# Minibinder variants against a Verrucomicrobiota nucleotidyl transferase domain protein

The target was a polymerase nucleotidyl transferase domain-containing protein from Verrucomicrobiota.

Target sequence: MLRRSEAVPRLALGDLPSPLREGLDRLAQRFRPRGIRLVVFGSFARGEARPWSDLDLGFFREGARRPEGEAELFRAVGELPTIRRIELVDLGAAGEAFRSEAAREGVPL

Starting minibinder sequence: SVEEEMKEYMAELIKKFFNLSEEELEEKLKKYKKYDVASLVDLFELLVPENPEKVEEGKRIFEEAKEKFEKLEEEAEKEKQ

Computed backbone of the complex, before any changes:
């Protein structure tokens, strides 16, 4: 048997299962024409997630357009093919801490 | 260690929840380069959606495993003090 791991590994966004990663990409493509941009932030964006970490997903409006489909976005995130909890945050309305973290270390989808 | 305790926990959980023998579990793990807890969690995440009737219970069990992990990590941090 290969060498045992002594520490719980740290994970990045690319370590998530393919069905979830592909689902996130499809959401980003679906909502981009509506002026909604998606970003992953938090531990998965930093490459420091634990195997059970929640996924932190943010969104914001691009441009001055009236946002459409935000309720649809929340439902669509809830339908992603995962059992993992996803925290969906409106970065346009979020406190400074969330906006700063997403701007500094976020991974655009 | 926390890693080894959680590996054992997850392996037993997967076998019980999906009715797998040890040999069946080992066969499913062959695709992973490392036998570690992340591989077991990834396998759990892949197997639950293939069994749609198990999804809601799978979510609860995932959260229970997360809680166990957090408690073990907290205990390990206290032992370092």
């Amino acid at each position: 048997m290969l060498r045992r791991s002594e520490a719980v590994p740290r994970l990045a966004l690319g370590d998530l299962p393919s069905p979830l990663r592909e689902g996130l990409d499809r959401l980003a493509q679906r909502f981009r024409p509506r002026g909604i941009r998606l970003v992953v932030f938090g531990s998965f964006a930093r490459g420091e997630a634990r195997p059970w970490s929640d996924l932190d997903l943010g969104f914001f409006r691009e441009g001055a357009r009236r946002p459409e489909g935000e309720a649809e976005l929340f439902r669509a995130v809830g339908e992603l093919p995962t059992i993992r909890r996803i925290e969906l945050v409106d970065l346009g309305a979020a406190g400074e801490a969330f906006r700063s973290e997403a701007a500094r270390e976020g991974v655009p989808l | 260690s926390v890693e080894e305790e959680m590996k054992e926990y997850m392996a037993e959980l997967i076998k019980k929840f999906f009715n797998l023998s040890e040999e069946e579990l080992e066969e499913k793990l062959k695709k992973y380069k490392k036998y570690d807890v992340a591989s077991l969690v990834d396998l759990f995440e892949l197997l639950v959606p293939e069994n749609p009737e198990k999804v809601e219970e799978g979510k609860r069990i995932f959260e229970e495993a997360k809680e166990k992990f957090e408690k073990l990590e907290e205990e390990a941090e206290k032992e370092k003090q």

All structures and effects on binding described here were computed, and none was measured in an experiment.

## The helices around target Trp52 and Ile83

Met10→Leu + Lys59→Gly + Ala65→Lys made predicted binding far weaker than that of the starting design, the initial baseline. Binder positions 10 (helix 1) and 65 (helix 4) both lost contact with target Trp52, and Gly59 only grazed target Ile83, where lysine had packed. Glycine can also destabilize a helix, but the three effects could not be separated.

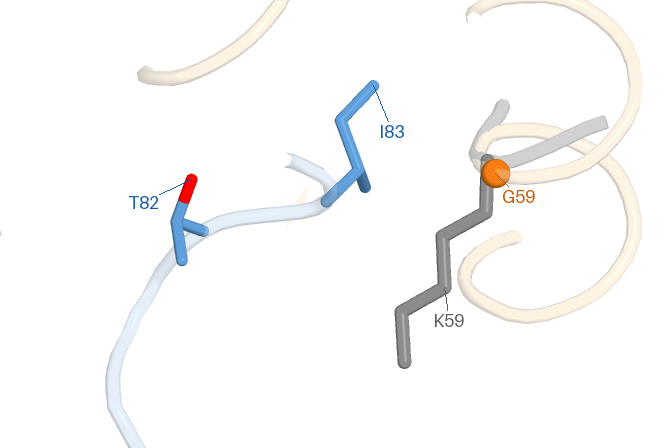
Lys59→Gly beside target Thr82 and Ile83, with the old side chain in gray, the new residue in orange and target residues in blue. Only one of the repeated predictions is pictured each time, with dashes for its possible hydrogen bonds; the discussion ignores those that don't recur across predictions.

Val37→Pro + Phe44→Trp + Glu63→Gln + Ala65→Ser was predicted to be damaging. In helix 3, Val37 had rested against target Pro9 and Trp52, whereas proline only skimmed Pro9 and Pro51. Position 65 also left target Trp52. Trp44 kept the contact with target Ile83, and Gln63 removed a negative charge near target Asp54, but the lost packing may have outweighed that relief.

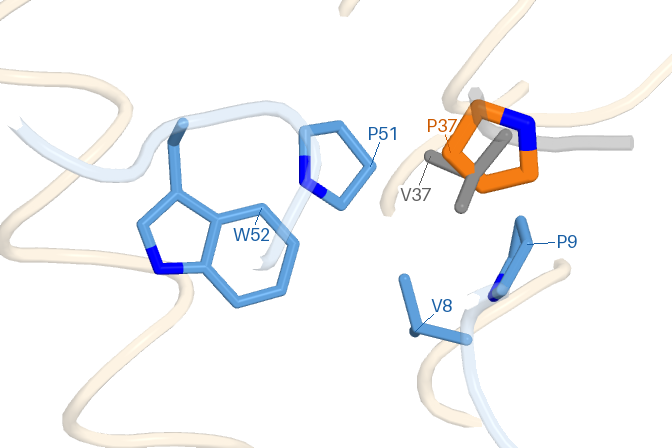
Val37→Pro with target Val8, Pro9, Pro51 and Trp52.

With Phe62→Tyr + Glu63→Gln + Lys66→Leu, all in helix 4, predicted binding was much weaker. Phe62 had touched target Trp52, Ile83 and Arg84, but tyrosine retained only Ile83. Leu66 still lay against target Trp52 but could not replace lysine's salt bridge to Asp54. Either loss could have contributed.

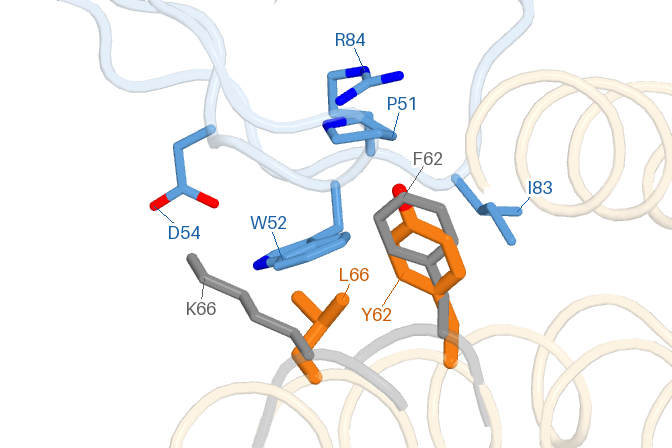
Phe62→Tyr and Lys66→Leu near target Trp52, Asp54, Ile83 and Arg84.

Val37→Leu + Phe62→His + Glu67→Lys + Glu79→Ala was predicted to be very harmful. Leu37 traded target Pro9 for Pro51, and His62 lost target Arg84 while keeping Trp52 and Ile83. Positions 67 and 79 had no stable contact before or after. These modest changes did not explain so large a drop.

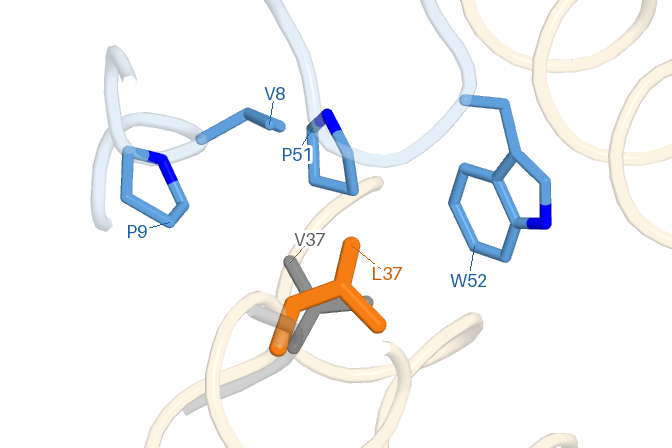
Val37→Leu among target Val8, Pro9, Pro51 and Trp52.

Glu4→Lys + Tyr35→His + Glu45→Ser + Glu73→Ile gave weaker predicted binding. Two salt bridges disappeared, from binder Glu45 to target Arg84 and from binder Glu73 to target Arg50. Ile73 packed against target Arg50 and Trp52 instead, while the short Ser45 hardly reached the surface. Since positions 4 and 35 stayed off the interface, the lost charge pairs were a plausible cause.

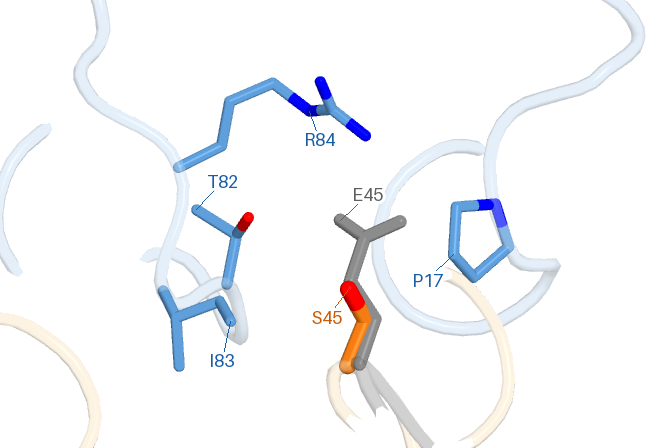
Glu45→Ser with target Pro17, Thr82, Ile83 and Arg84.

The variant Lys33→Phe + Asp36→Val + Gly58→Leu + Phe62→Tyr was predicted to be highly damaging, and it could not be placed reliably on the target. Gly58 had sat just at the edge of target Ile83, so leucine may have crowded that spot. Tyr62 had now appeared in two large predicted losses, though never alone.

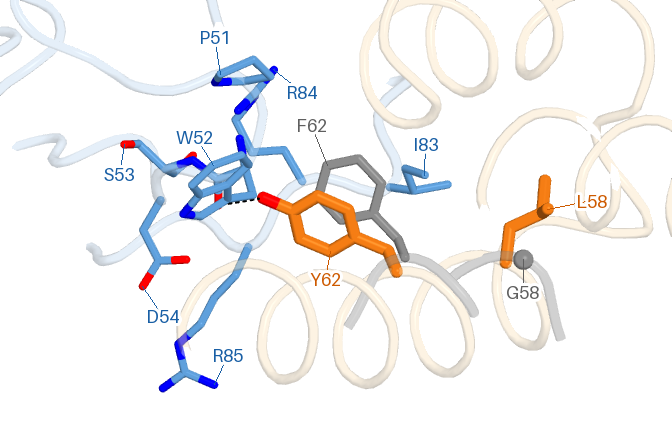
Phe62→Tyr and Gly58→Leu near target Trp52, Asp54, Ile83 and Arg84.

## The face toward the target's loop prolines

After Val2→Tyr + Met10→Arg + Ala38→Leu, predicted binding was far weaker, again with no dependable model of the complex. In the baseline, Met10 had touched target Trp52 and Ala38 had touched target Pro9. A charge at the first site or extra bulk at the second may have disrupted that fit.

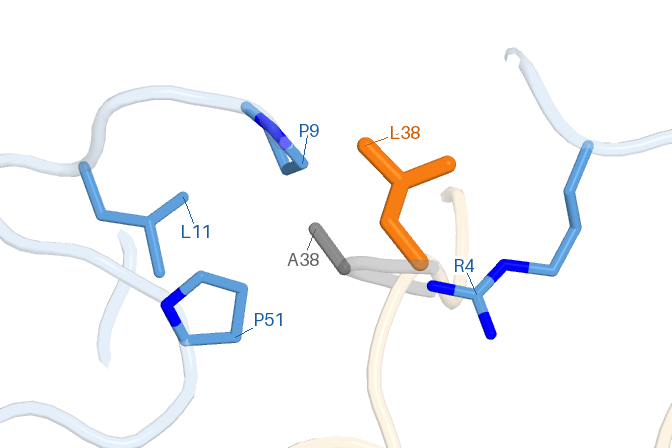
Ala38→Leu with target Arg4, Pro9, Leu11 and Pro51.

Val2→Ala + Phe44→Trp + Leu46→Tyr was predicted to be harmful. The larger helix 3 side chains found no new partners: Trp44 stayed on target Ile83, and Tyr46 on target Pro17 and Pro19. Meanwhile binder Met10, Val37 and Val41 all lost target Trp52, suggesting that the added bulk altered how the helices sat.

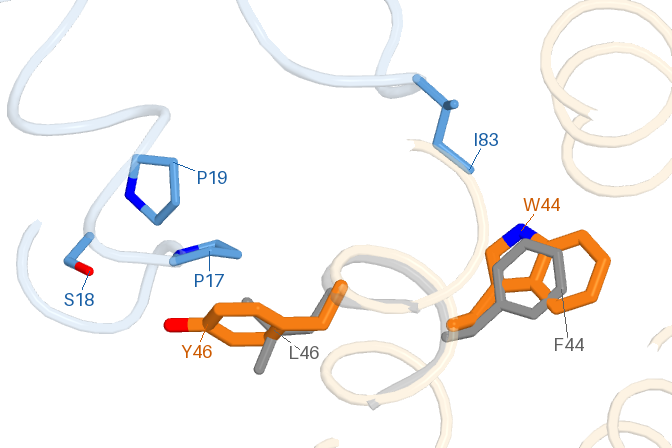
Leu46→Tyr and Phe44→Trp beside target Pro17, Pro19 and Ile83.

Tyr35→Asn + Asp36→Ile + Val37→Leu + Val41→Ile was predicted to be tolerated, about level with the baseline, and was not carried forward. In the binder's loop, Asn35 gained a hydrogen bond to target Glu6 and contact with Pro9, which positions 36 and 37 gave up. Ile41 kept valine's target partners, Pro51 and Trp52. Gains and losses may have cancelled.

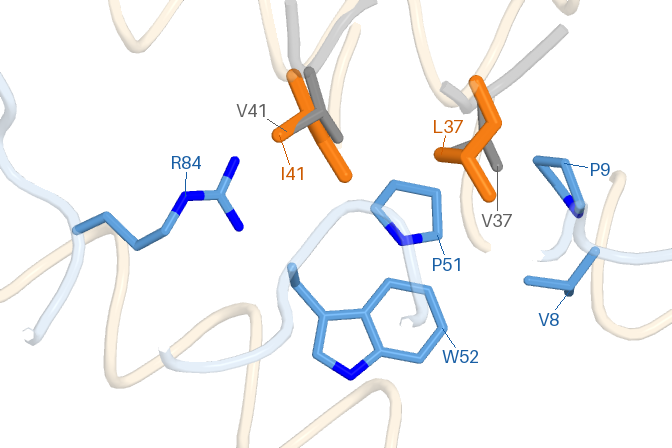
Val37→Leu and Val41→Ile with target Val8, Pro9, Pro51 and Trp52.

Glu4→Lys + Tyr35→His + Val41→Thr + Leu46→Phe weakened predicted binding. Thr41 held target Pro51 but lost Trp52, and Phe46 held target Pro19 but lost Pro17. Threonine replaces one of valine's methyl groups with a hydroxyl, probably a poorer match for these largely nonpolar rings. Positions 4 and 35 again made no lasting contact.

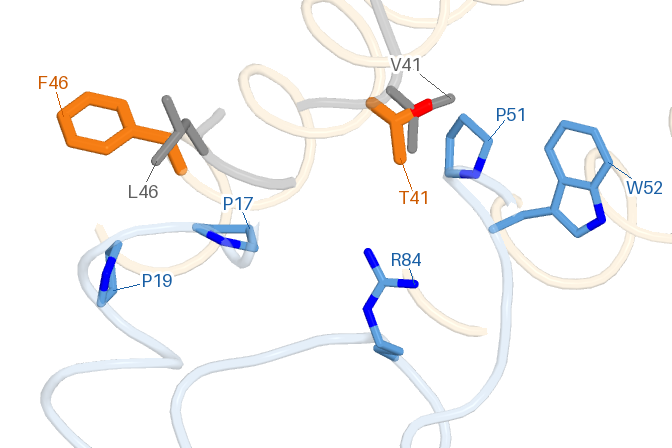
Val41→Thr and Leu46→Phe near target Pro17, Pro19, Pro51 and Trp52.

For Glu4→Ile + Glu45→Lys + Glu73→Ser, predicted binding was much weaker and the binder's placement was uncertain. The acidic partners of target Arg84 and Arg50 were both removed, as in the earlier Ser45 variant. This time position 45 also became positive, and repulsion from target Arg84 could explain the larger loss.

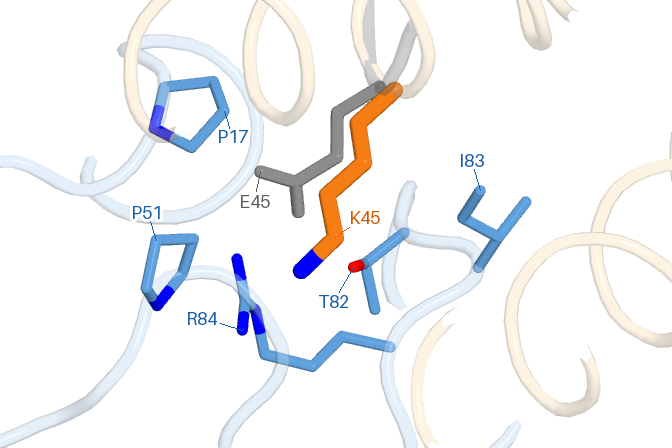
Glu45→Lys, laid onto the baseline's pose, near target Pro17, Thr82, Ile83 and Arg84.

Met6→Ile + Asp42→Tyr + Leu46→Trp + Phe62→Trp was predicted to be harmless but offered no advantage, so the baseline stood. Ile6 stayed on target Trp52, and Trp62 preserved the contacts with target Trp52, Ile83 and Arg84, suggesting room for a larger ring. Tyr42 formed a hydrogen bond to the backbone of target Asp15 and picked up Pro17, which binder position 46 released.

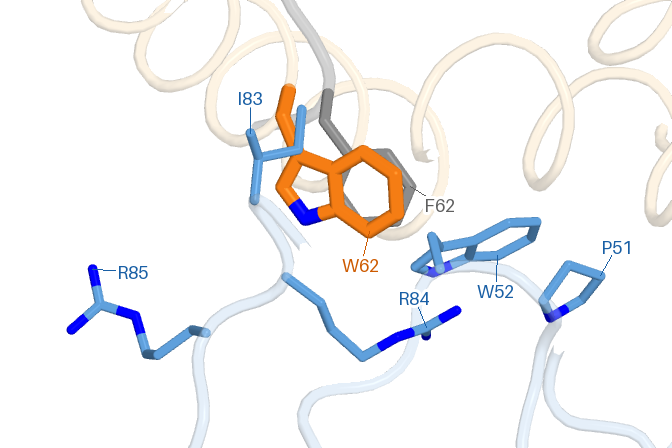
Phe62→Trp among target Pro51, Trp52, Ile83 and Arg84.

Lys7→Ile + Tyr35→Asn + Val41→Ile + Asp42→Asn made predicted binding stronger, and this variant became the baseline. Only Ile41 among the four sat firmly on the target, against Pro51 and Trp52. Elsewhere, binder Met6 gained target Val8 and binder Ala38 gained target Pro51. Isoleucine's extra carbon may have improved the fit, although it was not tested alone and an earlier Ile41 variant had been neutral. Binder Met10, Val37 and Ala65 all lost target Trp52, so those contacts appeared dispensable.

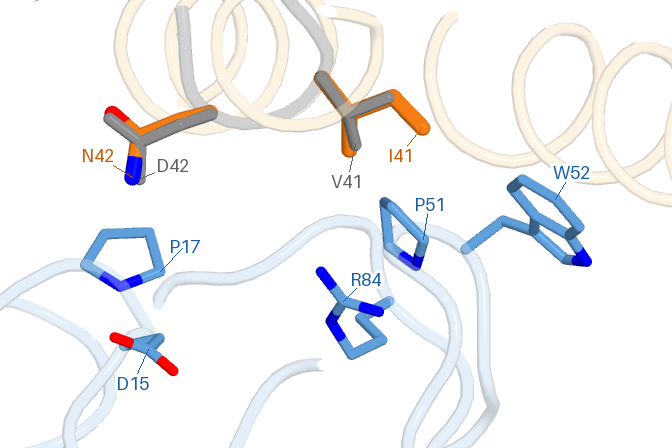
Val41→Ile and Asp42→Asn with target Asp15, Pro17, Pro51 and Trp52.

## The target loop from Pro81 to Arg85

Against the new baseline, Met6→Glu + Ala38→Met + Val55→Tyr was predicted to be very damaging. Contacts nevertheless grew: Met38 reached target Leu11 and Asp15, and Tyr55 packed against target Ile83 and hydrogen-bonded to the Thr82 backbone. Glu6 lost target Val8 and put a charge against Trp52. The cost of burying that charge, or of accommodating Met38, may have exceeded the gains.

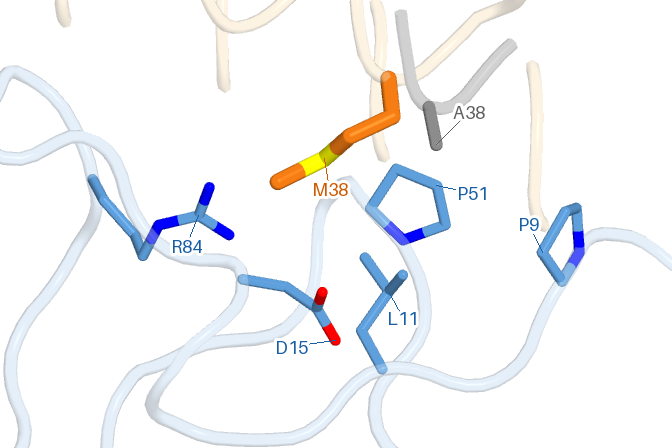
Ala38→Met beside target Pro9, Leu11, Asp15 and Pro51.

Asn42→Asp + Pro49→Leu + Phe62→His was predicted to be advantageous and was carried forward as the baseline, restoring the original residue at 42. In helix 3, Pro49 had only brushed target Pro81, whereas leucine lay across Pro81, Thr82 and Ile83. Binder Glu45 exchanged its salt bridge to target Arg84 for a hydrogen bond to Thr82. His62 kept only target Trp52 and had earlier been part of a large predicted loss, making Leu49 the likelier, though unproven, source of the gain.

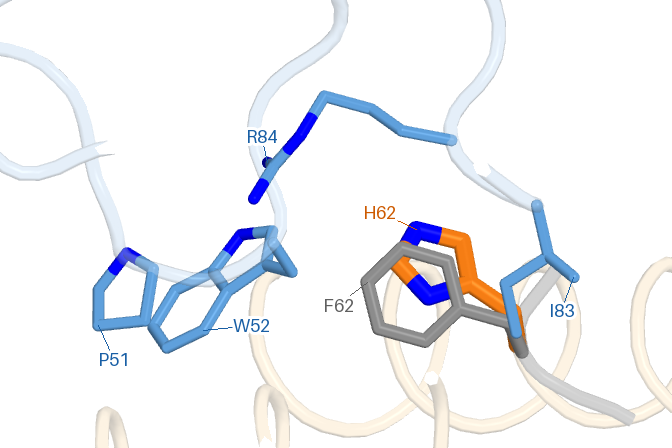
Phe62→His with target Pro51, Trp52, Ile83 and Arg84.

## The target loop from Arg50 to Asp54

Asp36→Glu + Lys59→Thr + Lys66→Glu left predicted binding weaker than this baseline. Position 66 still touched target Trp52, but its salt bridge to Asp54 became a pairing of two negative charges. The shorter Thr59 scarcely reached target Ile83. A new salt bridge from binder Glu63 to target Arg85 apparently did not compensate.

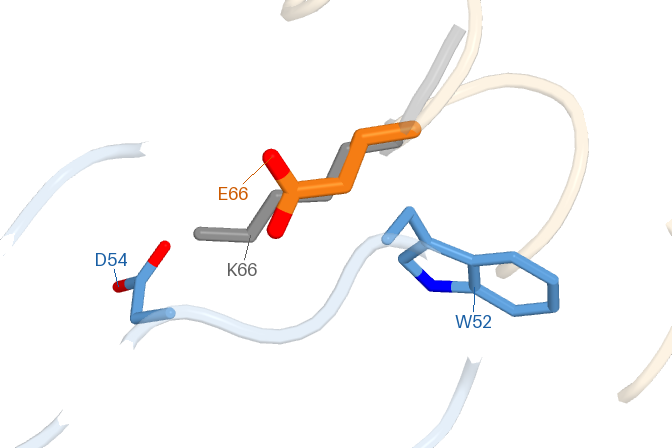
Lys66→Glu next to target Trp52 and Asp54.

Ser1→Trp + Ile41→Val + Asp42→Gln was predicted to be harmful. Val41 kept target Pro51 but no longer reached Trp52, while Gln42 settled against target Pro17 and Trp1 found no stable partner. This supported a role for isoleucine's extra reach at 41 without isolating it.

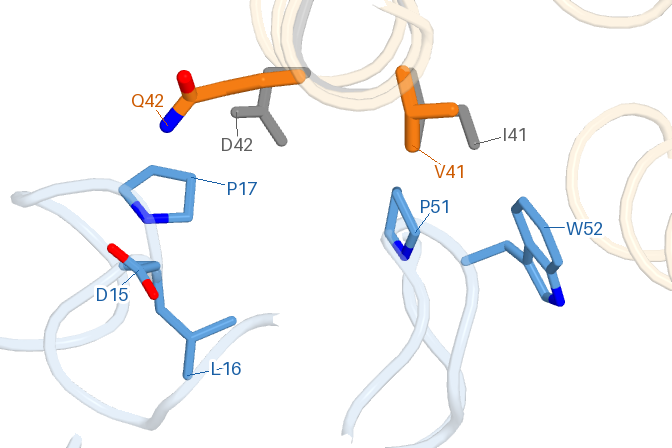
Ile41→Val and Asp42→Gln near target Asp15, Pro17, Pro51 and Trp52.

With Met6→Phe + Val37→Asp + Phe69→Ile + Glu73→Tyr, predicted binding was far weaker and the binder shifted on the target. Position 6 lost target Val8 and Trp52, and the charged Asp37 lost target Pro9. Ile69 and Tyr73 still touched target Trp52, but the salt bridge to Arg50 was gone. Binder Leu49 also slipped off target Ile83, suggesting that the disturbance spread across the interface.

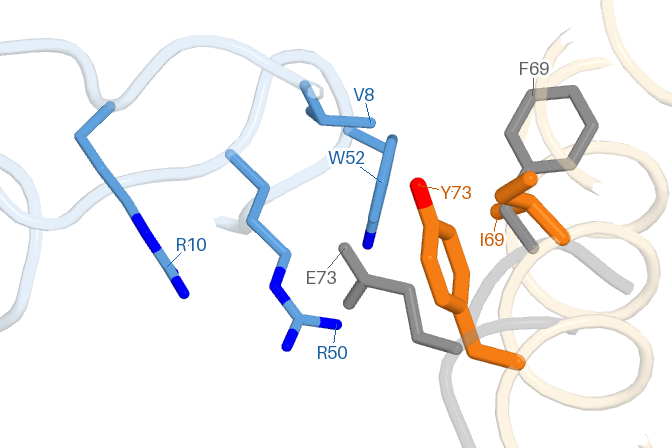
Glu73→Tyr and Phe69→Ile with target Val8, Arg10, Arg50 and Trp52.

## The interface as a whole

The best design carried Lys7→Ile + Tyr35→Asn + Val41→Ile + Pro49→Leu + Phe62→His. Its predicted binding was far stronger than the starting design's, and its interface was modelled with confidence.

Final sequence: SVEEEMIEYMAELIKKFFNLSEEELEEKLKKYKKNDVASLIDLFELLVLENPEKVEEGKRIHEEAKEKFEKLEEEAEKEKQ

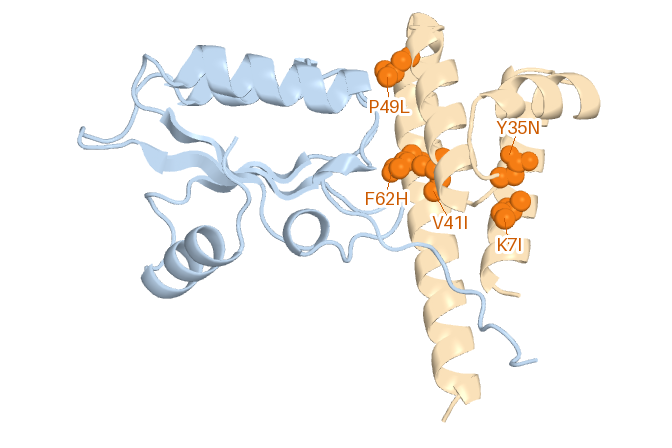
The whole final complex, with the target in pale blue, the binder in pale orange and side chains that differ from the start as orange spheres.

The predictions favored a binder that covered two hydrophobic loop residues of the target, Trp52 and Ile83. Binder Met6, Ile41, His62, Lys66, Phe69 and Glu73 surrounded the first, and binder Phe44, Glu45, Val48, Leu49 and Lys59 met the second. Aliphatic side chains with enough reach, isoleucine at 41 and leucine at 49, accompanied the predicted gains. Valine at 37 and a small alanine at 38 appeared to suit target Pro9 and Pro51. Position 62 accepted phenylalanine, tryptophan or, depending on the accompanying mutations, histidine.

Among polar contacts, the predictions favored binder Lys66 opposite target Asp54, Glu73 opposite target Arg50, and Glu45 hydrogen-bonded to target Thr82 and the Ile83 backbone. They disfavored variants with reversed charges at 45 or 66, new charges at 6, 10 or 37, bulk at 38, short residues at 59, tryptophan at 44 or tyrosine at 62. Because every variant combined several mutations, each of these preferences remained an inference.